# A small helical binder meets a tryptophan and an acidic patch

A tryptophan sits in a short helix near the N-terminus of our target, an XRE-family transcriptional regulator from Rhodobacterales. Its broad indole ring lies in a site otherwise rich in aspartate and glutamate. All the structures and binding effects described here came from computer prediction, and none from a laboratory test.

The target sequence: MSDVQESDWYSEEAATLGDRIAGAREAAGLGQKELARRLGVNNETLAKWEEDRSEPRANRIQMLAGVLGVSLSWLLTGRGEGPDGPADAPLDEGIAELLDEVRQLQTQITRAAARLGQAEKALRRRLRESA

The 94-residue starting minibinder: STEEARIRLKKLIERLIYILKKLGNAKAEIKELRKIYSKLKKGGIKELIKAIIIVLEIIKKVLKKYKDSPKNRKAYRALERLYKKFVYLLKELE

Backbone model:
């Protein structure tokens, strides 16, 4: 008899980025309308992401990770910190230090991506105003 | 285009088969899906639409079988999301 394992239903074989967004949103107890509001996008945009009809840009993926309480790597691949938390045992002190460093680097990347997004938005505004 | 839709449909069916294998107890459904998959390398838009309709019926049958199973709740949600993707693809082709 096949045992339905608590297997990773969010692996790349079983799920898309949109599926992982939807799954994490449901685990956080959020409707699409509420998540869209927190992200500053309309409902249709979020629905398209979850249905794989479009993909969020990098800055939106990082916002999603933050709002949904999952790691960027989990959203992108299904590996890492998902809505159910890490799958592994308590951490050694040395490993904990490395994870802190990884988290700090991830924060730096998130801030750089946000700055890039802001710069793109400002450039587009100036180009429209110059027309 | 028809070829874009064919590729998308094949990929959705591959994911469905993978999910059903993990879920278990779906050998008849998987056999039927593989038969549909093998026929997709040719045919036009009408054949793609027919295939999607058959796949949707298969997913409905599986969803009904597991509707009230707490053990399979994550699998059930994965199937529901996949069902919606087949529905959306069908609407794009019609």
């Amino acid at each position: 008899m096949s045992d339905v394992q608590e297997s990773d239903w969010y692996s790349e074989e079983a799920a898309t980025l949109g599926d992982r967004i939807a799954g994490a949103r449901e685990a956080a107890g959020l409707g699409q309308k509420e998540l869209a509001r927190r992200l500053g996008v309309n409902n249709e945009t979020l629905a398209k992401w979850e249905e794989d009809r479009s993909e969020p840009r990098a800055n939106r993926i990082q916002m999603l990770a933050g709002v949904l309480g999952v790691s960027l790597s989990w959203l992108l691949t299904g590996r890492g910190e998902g809505p159910d938390g890490p799958a592994d045992a308590p951490l050694d002190e040395g490993i904990a230090e490395l994870l802190d460093e990884v988290r700090q680097l991830q924060t730096q990347i998130t801030r750089a991506a946000a700055r890039l997004g802001q710069a793109e938005k400002a450039l587009r505004r100036r180009l429209r105003e110059s027309a | 285009s028809t070829e874009e839709a064919r590729i998308r449909l094949k990929k959705l069916i591959e994911r469905l088969i993978y999910i059903l294998k993990k879920l278990g107890n779906a050998k008849a459904e998987i056999k039927e899906l593989r038969k549909i998959y093998s026929k997709l390398k040719k045919g036009g838009i009408k054949e793609l639409i027919k295939a999607i309709i058959i796949v949707l019926e298969i997913i409905k049958k599986v969803l009904k079988k597991y509707k009230d199973s707490p053990k399979n709740r994550k699998a059930y949600r994965a199937l529901e999301r996949l069902y919606k993707k087949f529905v959306y693809l069908l609407k794009e082709l019609e």

The binder faced the target with helices 1 and 4. Its Ile19, Lys22, Lys74 and Ala75 gathered around the target's tryptophan, Trp9, while Arg15 and Tyr18 rested on the target loop from Glu13 to Ala15. Farther along helix 4, Arg81 and Lys85 met a patch of target carboxylates, and Tyr88 reached the target's Arg53. Each mutant was built from, and compared with, the best design up to that point, the working design.

## The surface around Trp9

With arginine in place of Ile19, arginine in place of Lys74 and tyrosine in place of Lys85, the binder's predicted engagement with the target was severely impaired. Ile19 and Lys74 had both leaned on Trp9, and Lys74 had paired with the target's Asp84. Lys85 had hydrogen-bonded to the target's Thr16 and formed salt bridges with its Asp19 and Asp52, which a neutral tyrosine cannot do. No reliable complex emerged, so the damage could not be traced to one replacement.

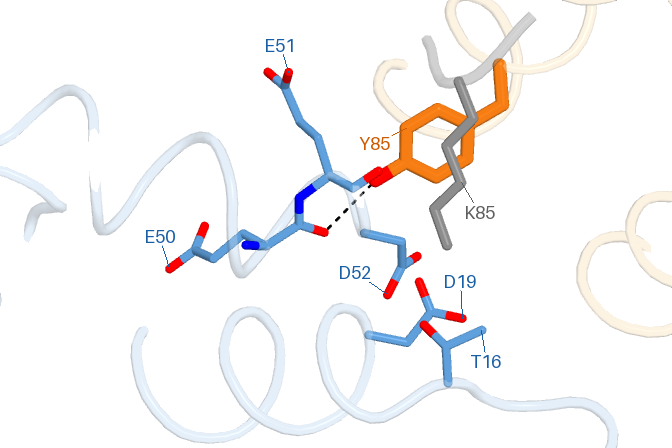
Tyrosine in place of Lys85 near the target's Thr16, Asp19 and Asp52, with the old side chain gray, the new one orange and target residues blue. These views use one predicted model apiece and draw its polar contacts as dashes; a bond that most other predictions lack is treated as absent in the text.

Valine in place of Ala75, together with lysine in place of Arg81, sharply decreased predicted affinity. Ala75 had sat against Trp9, and Arg81 had bridged the target's Asp19 and Glu26. Lysine keeps the charge but lacks arginine's reach and flat, hydrogen-bonding tip, while branched valine might have crowded the indole. Either could explain why the binder found no convincing position.

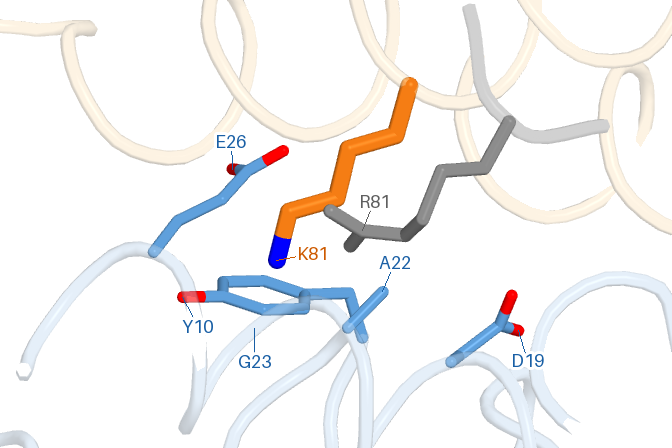
Lysine in place of Arg81, with the target's Tyr10, Asp19 and Glu26.

Proline in place of both Glu3 and Ala75 boosted predicted affinity, and this mutant became the working design. Position 3 had no lasting target contact before or after, and Pro75 lay on Trp9 as alanine had. A proline ring can stack well against an indole, but the contacts did not explain the gain or say which proline supplied it.

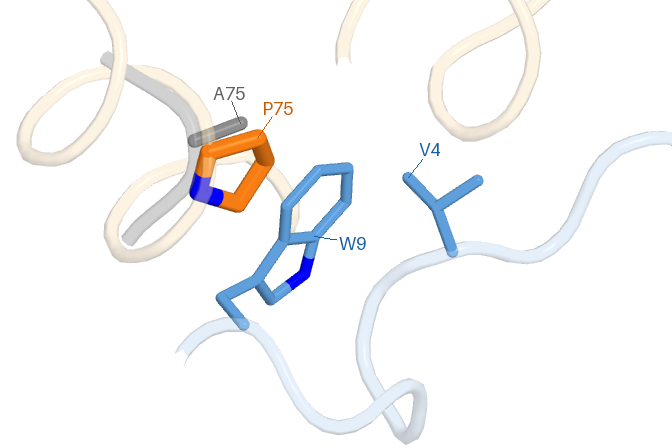
Proline in place of Ala75, beside the target's Val4 and Trp9.

Arginine in place of Lys22, with alanine back in place of Pro75, was thought to leave the binder less able to bind. Lys22 had touched the target's Ser7 and Trp9. Arg22 kept Trp9, left Ser7, and added a salt bridge to Asp8 and a hydrogen bond to the backbone of Gln5; Ala75 still met the indole. The extra polar contacts brought no net benefit. Losing proline may have been the cost, though arginine could also have been responsible, and both prolines stayed in the working design.

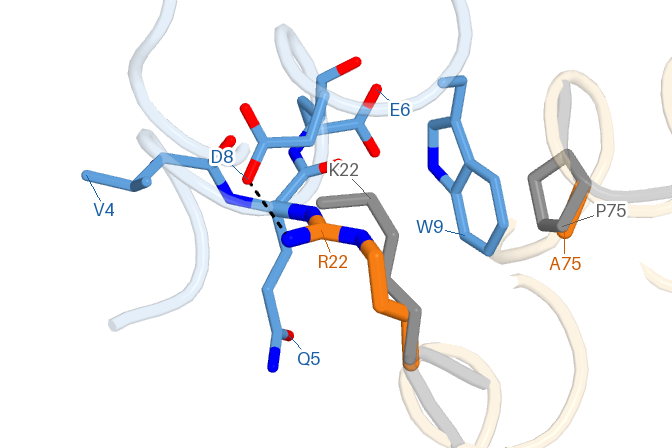
Arginine in place of Lys22 and alanine in place of Pro75 near the target's Gln5, Asp8 and Trp9, with the old binder laid onto the new pose.

A mutant with isoleucine in place of Tyr18 and threonine in place of Pro75 was expected to lose much of its affinity. Tyr18 had covered the target's Glu13 and Ala14, a stretch that the shorter isoleucine might not span. Threonine brought a branched, polar side chain to the position next to Trp9. Without a trustworthy model of the complex, the two effects could not be separated.

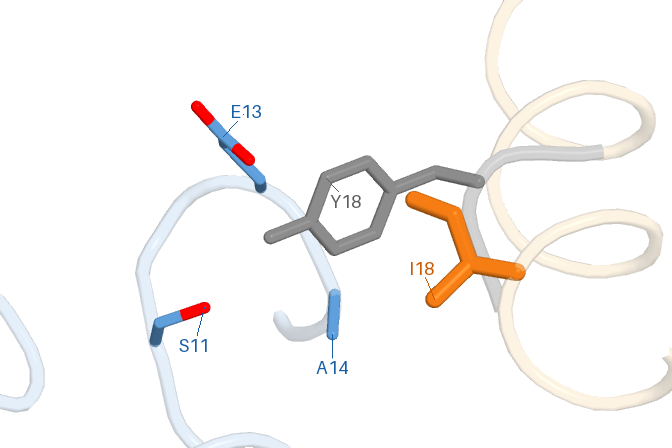
Isoleucine in place of Tyr18, near the target's Ser11, Glu13 and Ala14.

## The target's carboxylates

When the binder took on phenylalanine in place of Arg81 and leucine in place of Tyr88, its modelled engagement was badly impaired, with no dependable docking. In the working design, Tyr88 had only grazed the target's Glu51 and Arg53, whereas Arg81 had lain against Asp19 and formed a salt bridge with it. Offering that carboxylate a nonpolar ring seemed the likelier problem.

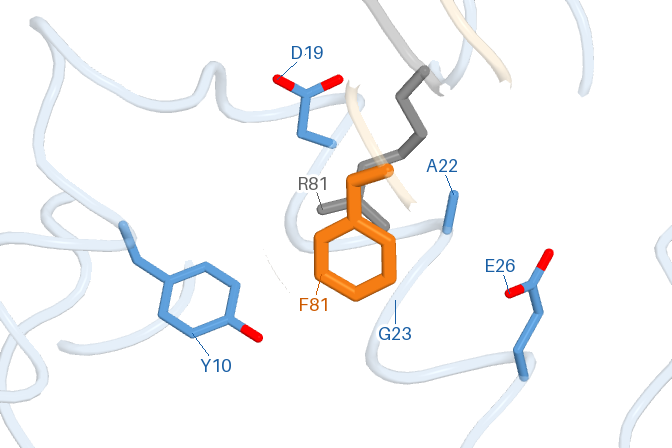
Phenylalanine in place of Arg81, with the target's Asp19, Gly23 and Glu26.

Glutamate in place of Lys22, on its own, greatly decreased predicted affinity. The lysine had rested on Ser7 and Trp9, and the mutant had no clear binding position. Glutamate has less hydrocarbon to lay against an indole, and its negative charge would sit near the target's Asp8. Both features probably suited this acidic segment poorly.

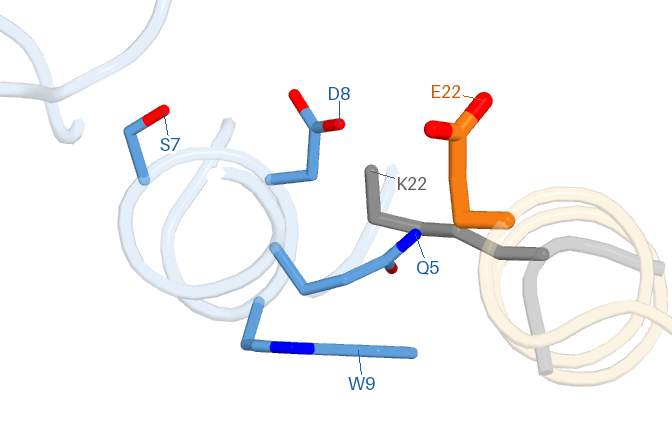
Glutamate in place of Lys22, near the target's Ser7, Asp8 and Trp9.

Valine in place of Tyr18, combined with lysine in place of Arg81, heavily compromised predicted affinity. Valine offered little to cover Glu13 and Ala14 as the tyrosine ring had, and lysine may have been an imperfect partner for Asp19. Lysine at 81 had now appeared in two mutants that could not be placed reliably, which hinted that charge alone was insufficient, although each carried a second replacement.

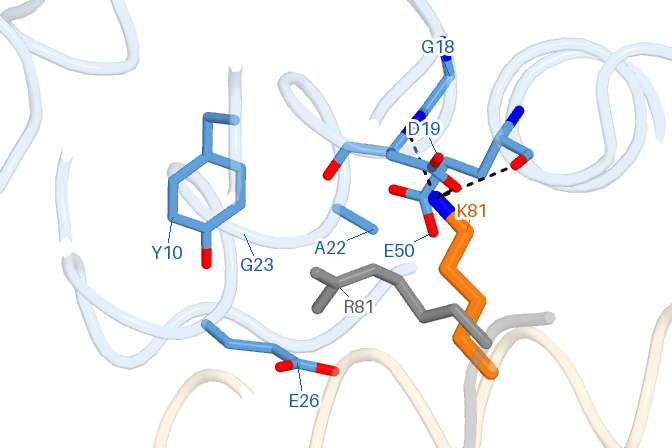
Lysine in place of Arg81, among the target's Gly18, Asp19, Glu26 and Glu50.

Glutamate in place of Lys71 and alanine in place of Arg81 were thought to leave the binder far less able to bind. Lys71, in a loop, had made no regular target contact, while Arg81 had paired with Asp19. Alanine could neither reach nor neutralize that carboxylate. The added negative charge may also have contributed, but no credible complex was available to inspect.

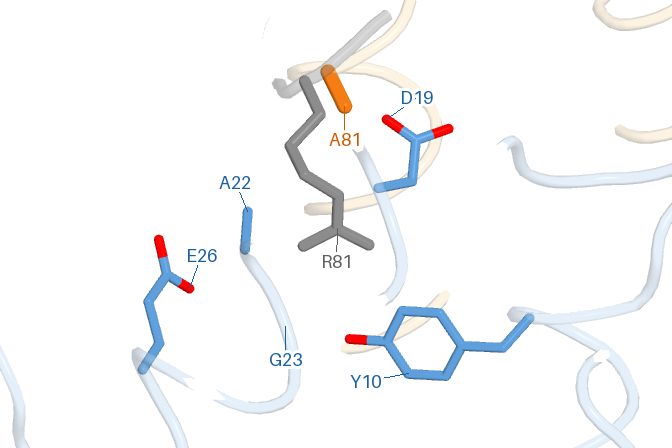
Alanine in place of Arg81, with the target's Tyr10, Asp19 and Glu26.

## The binder's middle helices and its contact face

The mutant with isoleucine in place of Leu40 and lysine in place of Glu57 was expected to gain affinity, and it became the working design. These positions, in helices 2 and 3, had no persistent target contact in either form. Elsewhere, Lys22 lost touch with Ser7. A more positive binder might suit an acidic target, or the helices might have settled differently, but the contacts left the gain unexplained.

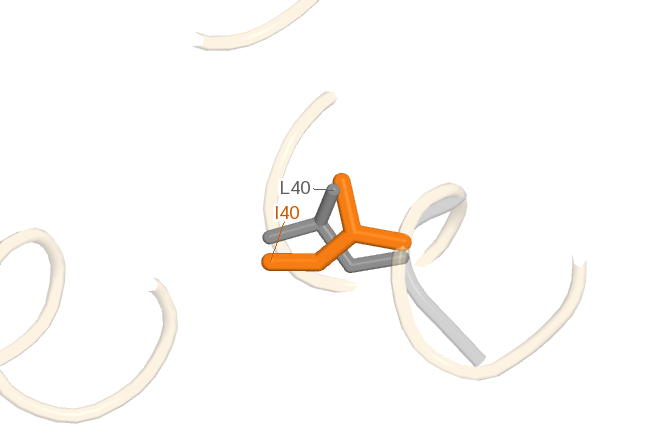
Isoleucine in place of Leu40, with no target residue close enough to draw.

With isoleucine in place of Arg81 as the only replacement, predicted engagement was drastically impaired. Arginine had been bridging both Asp19 and Glu26, and without it no stable arrangement was found. This mutant isolated the position. Together with the lysine, phenylalanine and alanine mutants, it suggested that the patch needed arginine's combination of charge, length and hydrogen bonding.

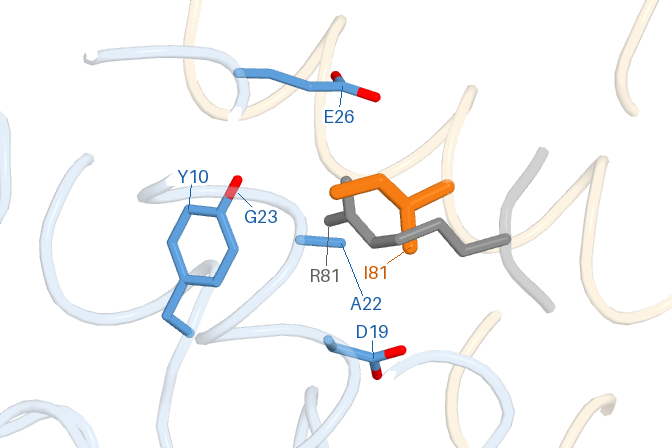
Isoleucine in place of Arg81, facing the target's Asp19 and Glu26.

Arginine in place of Lys22, valine in place of Pro75 and leucine in place of Lys85 together decreased computed affinity steeply. Lys22 had by then been lying on Trp9 and pairing with Asp8, and Pro75 had flanked the indole. Leucine could reproduce none of Lys85's polar bonds to Thr16, Asp19 and Asp52. With the binder's position uncertain, all three replacements remained suspects.

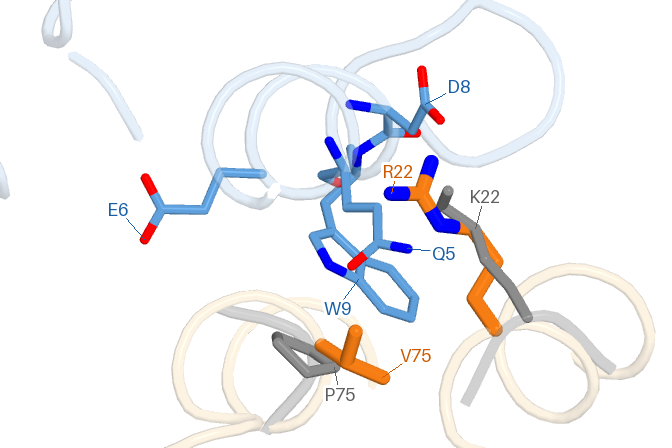
Arginine in place of Lys22 and valine in place of Pro75 near the target's Asp8 and Trp9, with the mutant laid onto the earlier design's pose.

Lysine in place of Arg15, tryptophan in place of Lys22 and valine in place of Lys74 seriously compromised predicted affinity and gave no well-defined complex. Arg15 had rested on the target's Ala14 and Ala15. The two original lysines had each lain against Trp9 while pairing with an aspartate, Asp8 for Lys22 and Asp84 for Lys74. Their neutral replacements could not do both jobs, which may account for part of the loss.

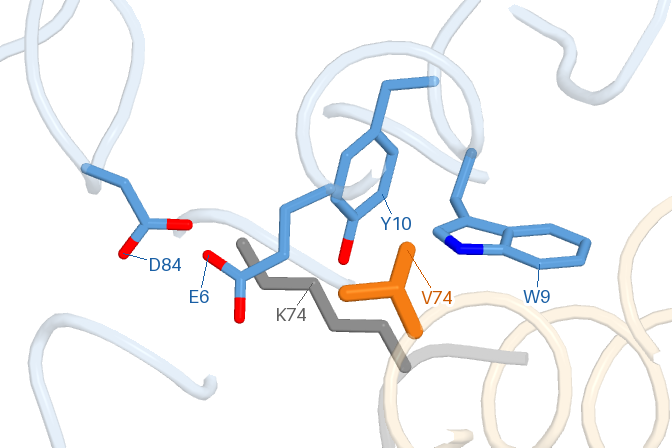
Valine in place of Lys74 near the target's Trp9, Tyr10 and Asp84, with the mutant laid onto the earlier design's pose.

## Helix 4 opposite Tyr10 and Asp19

Serine in place of Lys42, tryptophan in place of Arg77 and isoleucine in place of Leu82 were thought to leave the binder better able to bind. Arg77 had merely brushed the target's Glu26. Trp77 spread across the target's Tyr10, Asp19 and Gly23 and hydrogen-bonded to Glu26; glycine, having no side chain, leaves room for a flat ring. The binder's Ala78 also gained contact with Trp9, and Arg81 bonded to the backbone of the target's Glu50. Positions 42 and 82 made no consistent contact, so tryptophan was the likeliest contributor, though it was not tested alone. All three replacements entered the working design.

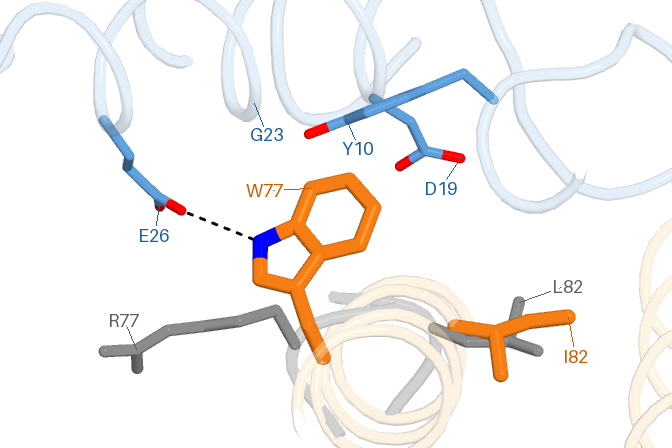
Tryptophan in place of Arg77 and isoleucine in place of Leu82, with the target's Tyr10, Asp19, Gly23 and Glu26.

The mutant carrying only leucine in place of Ala78 was expected to gain affinity, and it was carried forward. Alanine had touched just Trp9, whereas leucine reached both Trp9 and Asp19, apparently filling space between them. Its neighbors adjusted too. Lys74 gave up its salt bridge with Asp84 and hydrogen-bonded to Tyr10, while Trp77 left Asp19 and settled against the target's Ala22 and Glu26.

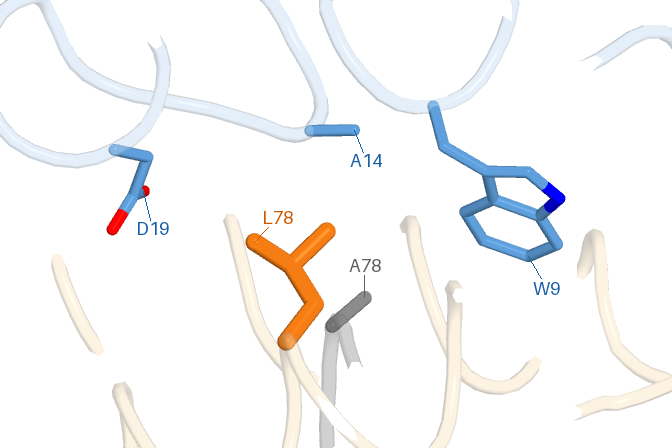
Leucine in place of Ala78, near the target's Trp9, Ala14 and Asp19.

## The outskirts and the Thr16 loop

When the binder took on alanine in place of Ile7, glutamate in place of Ala26 and alanine in place of Arg73, its predicted engagement was essentially preserved. None of these positions held a steady contact with the target before or after, which fit the neutral result. The working design stayed as it was.

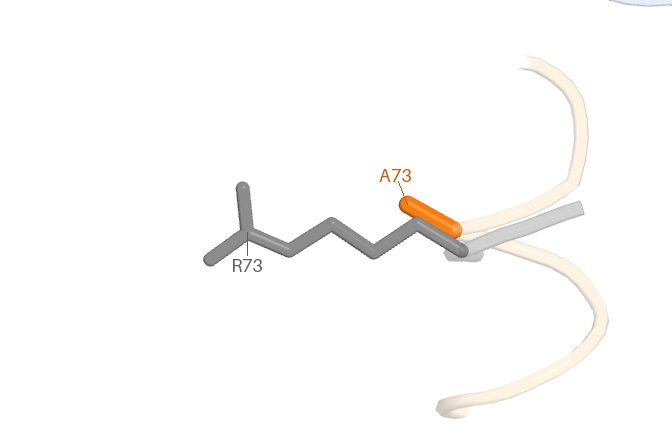
Alanine in place of Arg73, with no target residue close enough to draw.

Phenylalanine in place of Arg15, with methionine in place of Lys85, decreased predicted affinity by a wide margin and left no reliable complex. Arg15 had stretched along the target's Ala14, Ala15 and Thr16, where a rigid ring might fit poorly. Methionine resembles lysine in shape but lacks the charged tip that had engaged Thr16, Asp19 and Asp52. Either loss could have mattered.

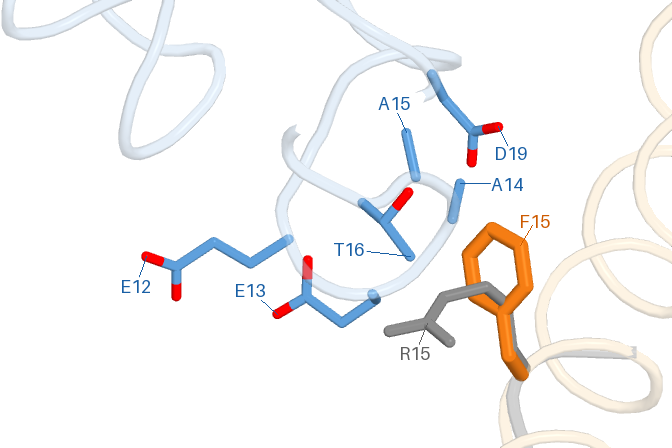
Phenylalanine in place of Arg15 near the target's Ala14, Ala15 and Thr16, with the mutant laid onto the earlier design's pose.

## What the target wants from a binder

The best design was the one that acquired Leu78. It also carried Pro3, Ile40, Ser42, Lys57, Pro75, Trp77 and Ile82. Its interface was modelled with confidence, and it was predicted to bind far better than the starting design.

Its sequence: STPEARIRLKKLIERLIYILKKLGNAKAEIKELRKIYSKIKSGGIKELIKAIIIVLKIIKKVLKKYKDSPKNRKPYWLLERIYKKFVYLLKELE

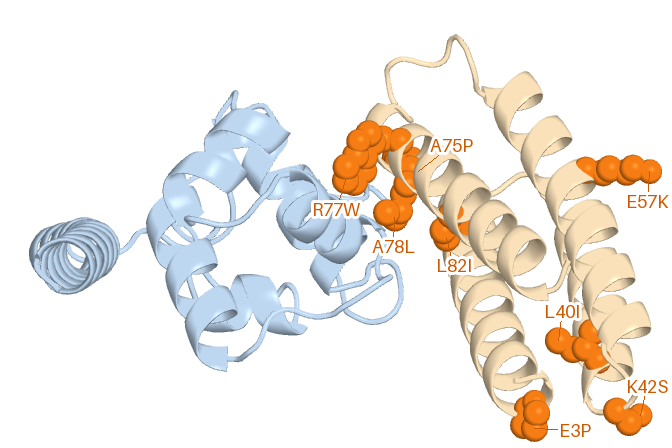
The whole final complex, with the target pale blue, the binder pale orange and side chains that differ from the start as orange spheres.

The predictions favored surrounding the target's Trp9 with hydrocarbon, supplied by the binder's Ile19, Pro75 and Leu78 and the long stems of Lys22 and Lys74. Leucine's advantage over alanine at 78 was shown in isolation. Next door, they favored a design with tryptophan at 77, a flat ring that covered the target's Tyr10, Ala22 and Gly23 and donated a hydrogen bond to Glu26.

At the acidic patch, they favored arginine at 81, paired with the target's Asp19 and bonded to the backbone of Gly18 and Glu50, and lysine at 85, linking Thr16, Asp19 and Asp52. Arg15 and Tyr18 covered the target loop from Glu13 to Thr16, and Tyr88 met Glu51 and Arg53, though none of these three, nor Lys85, was varied alone.

The clearest things to avoid were glutamate at 22 and isoleucine at 81, each of which sharply lowered predicted binding by itself. On evidence from combined replacements only, the predictions also argued against other substitutes for Arg81, even lysine, against neutral residues at 85, and against branched side chains such as valine at 18 or 75.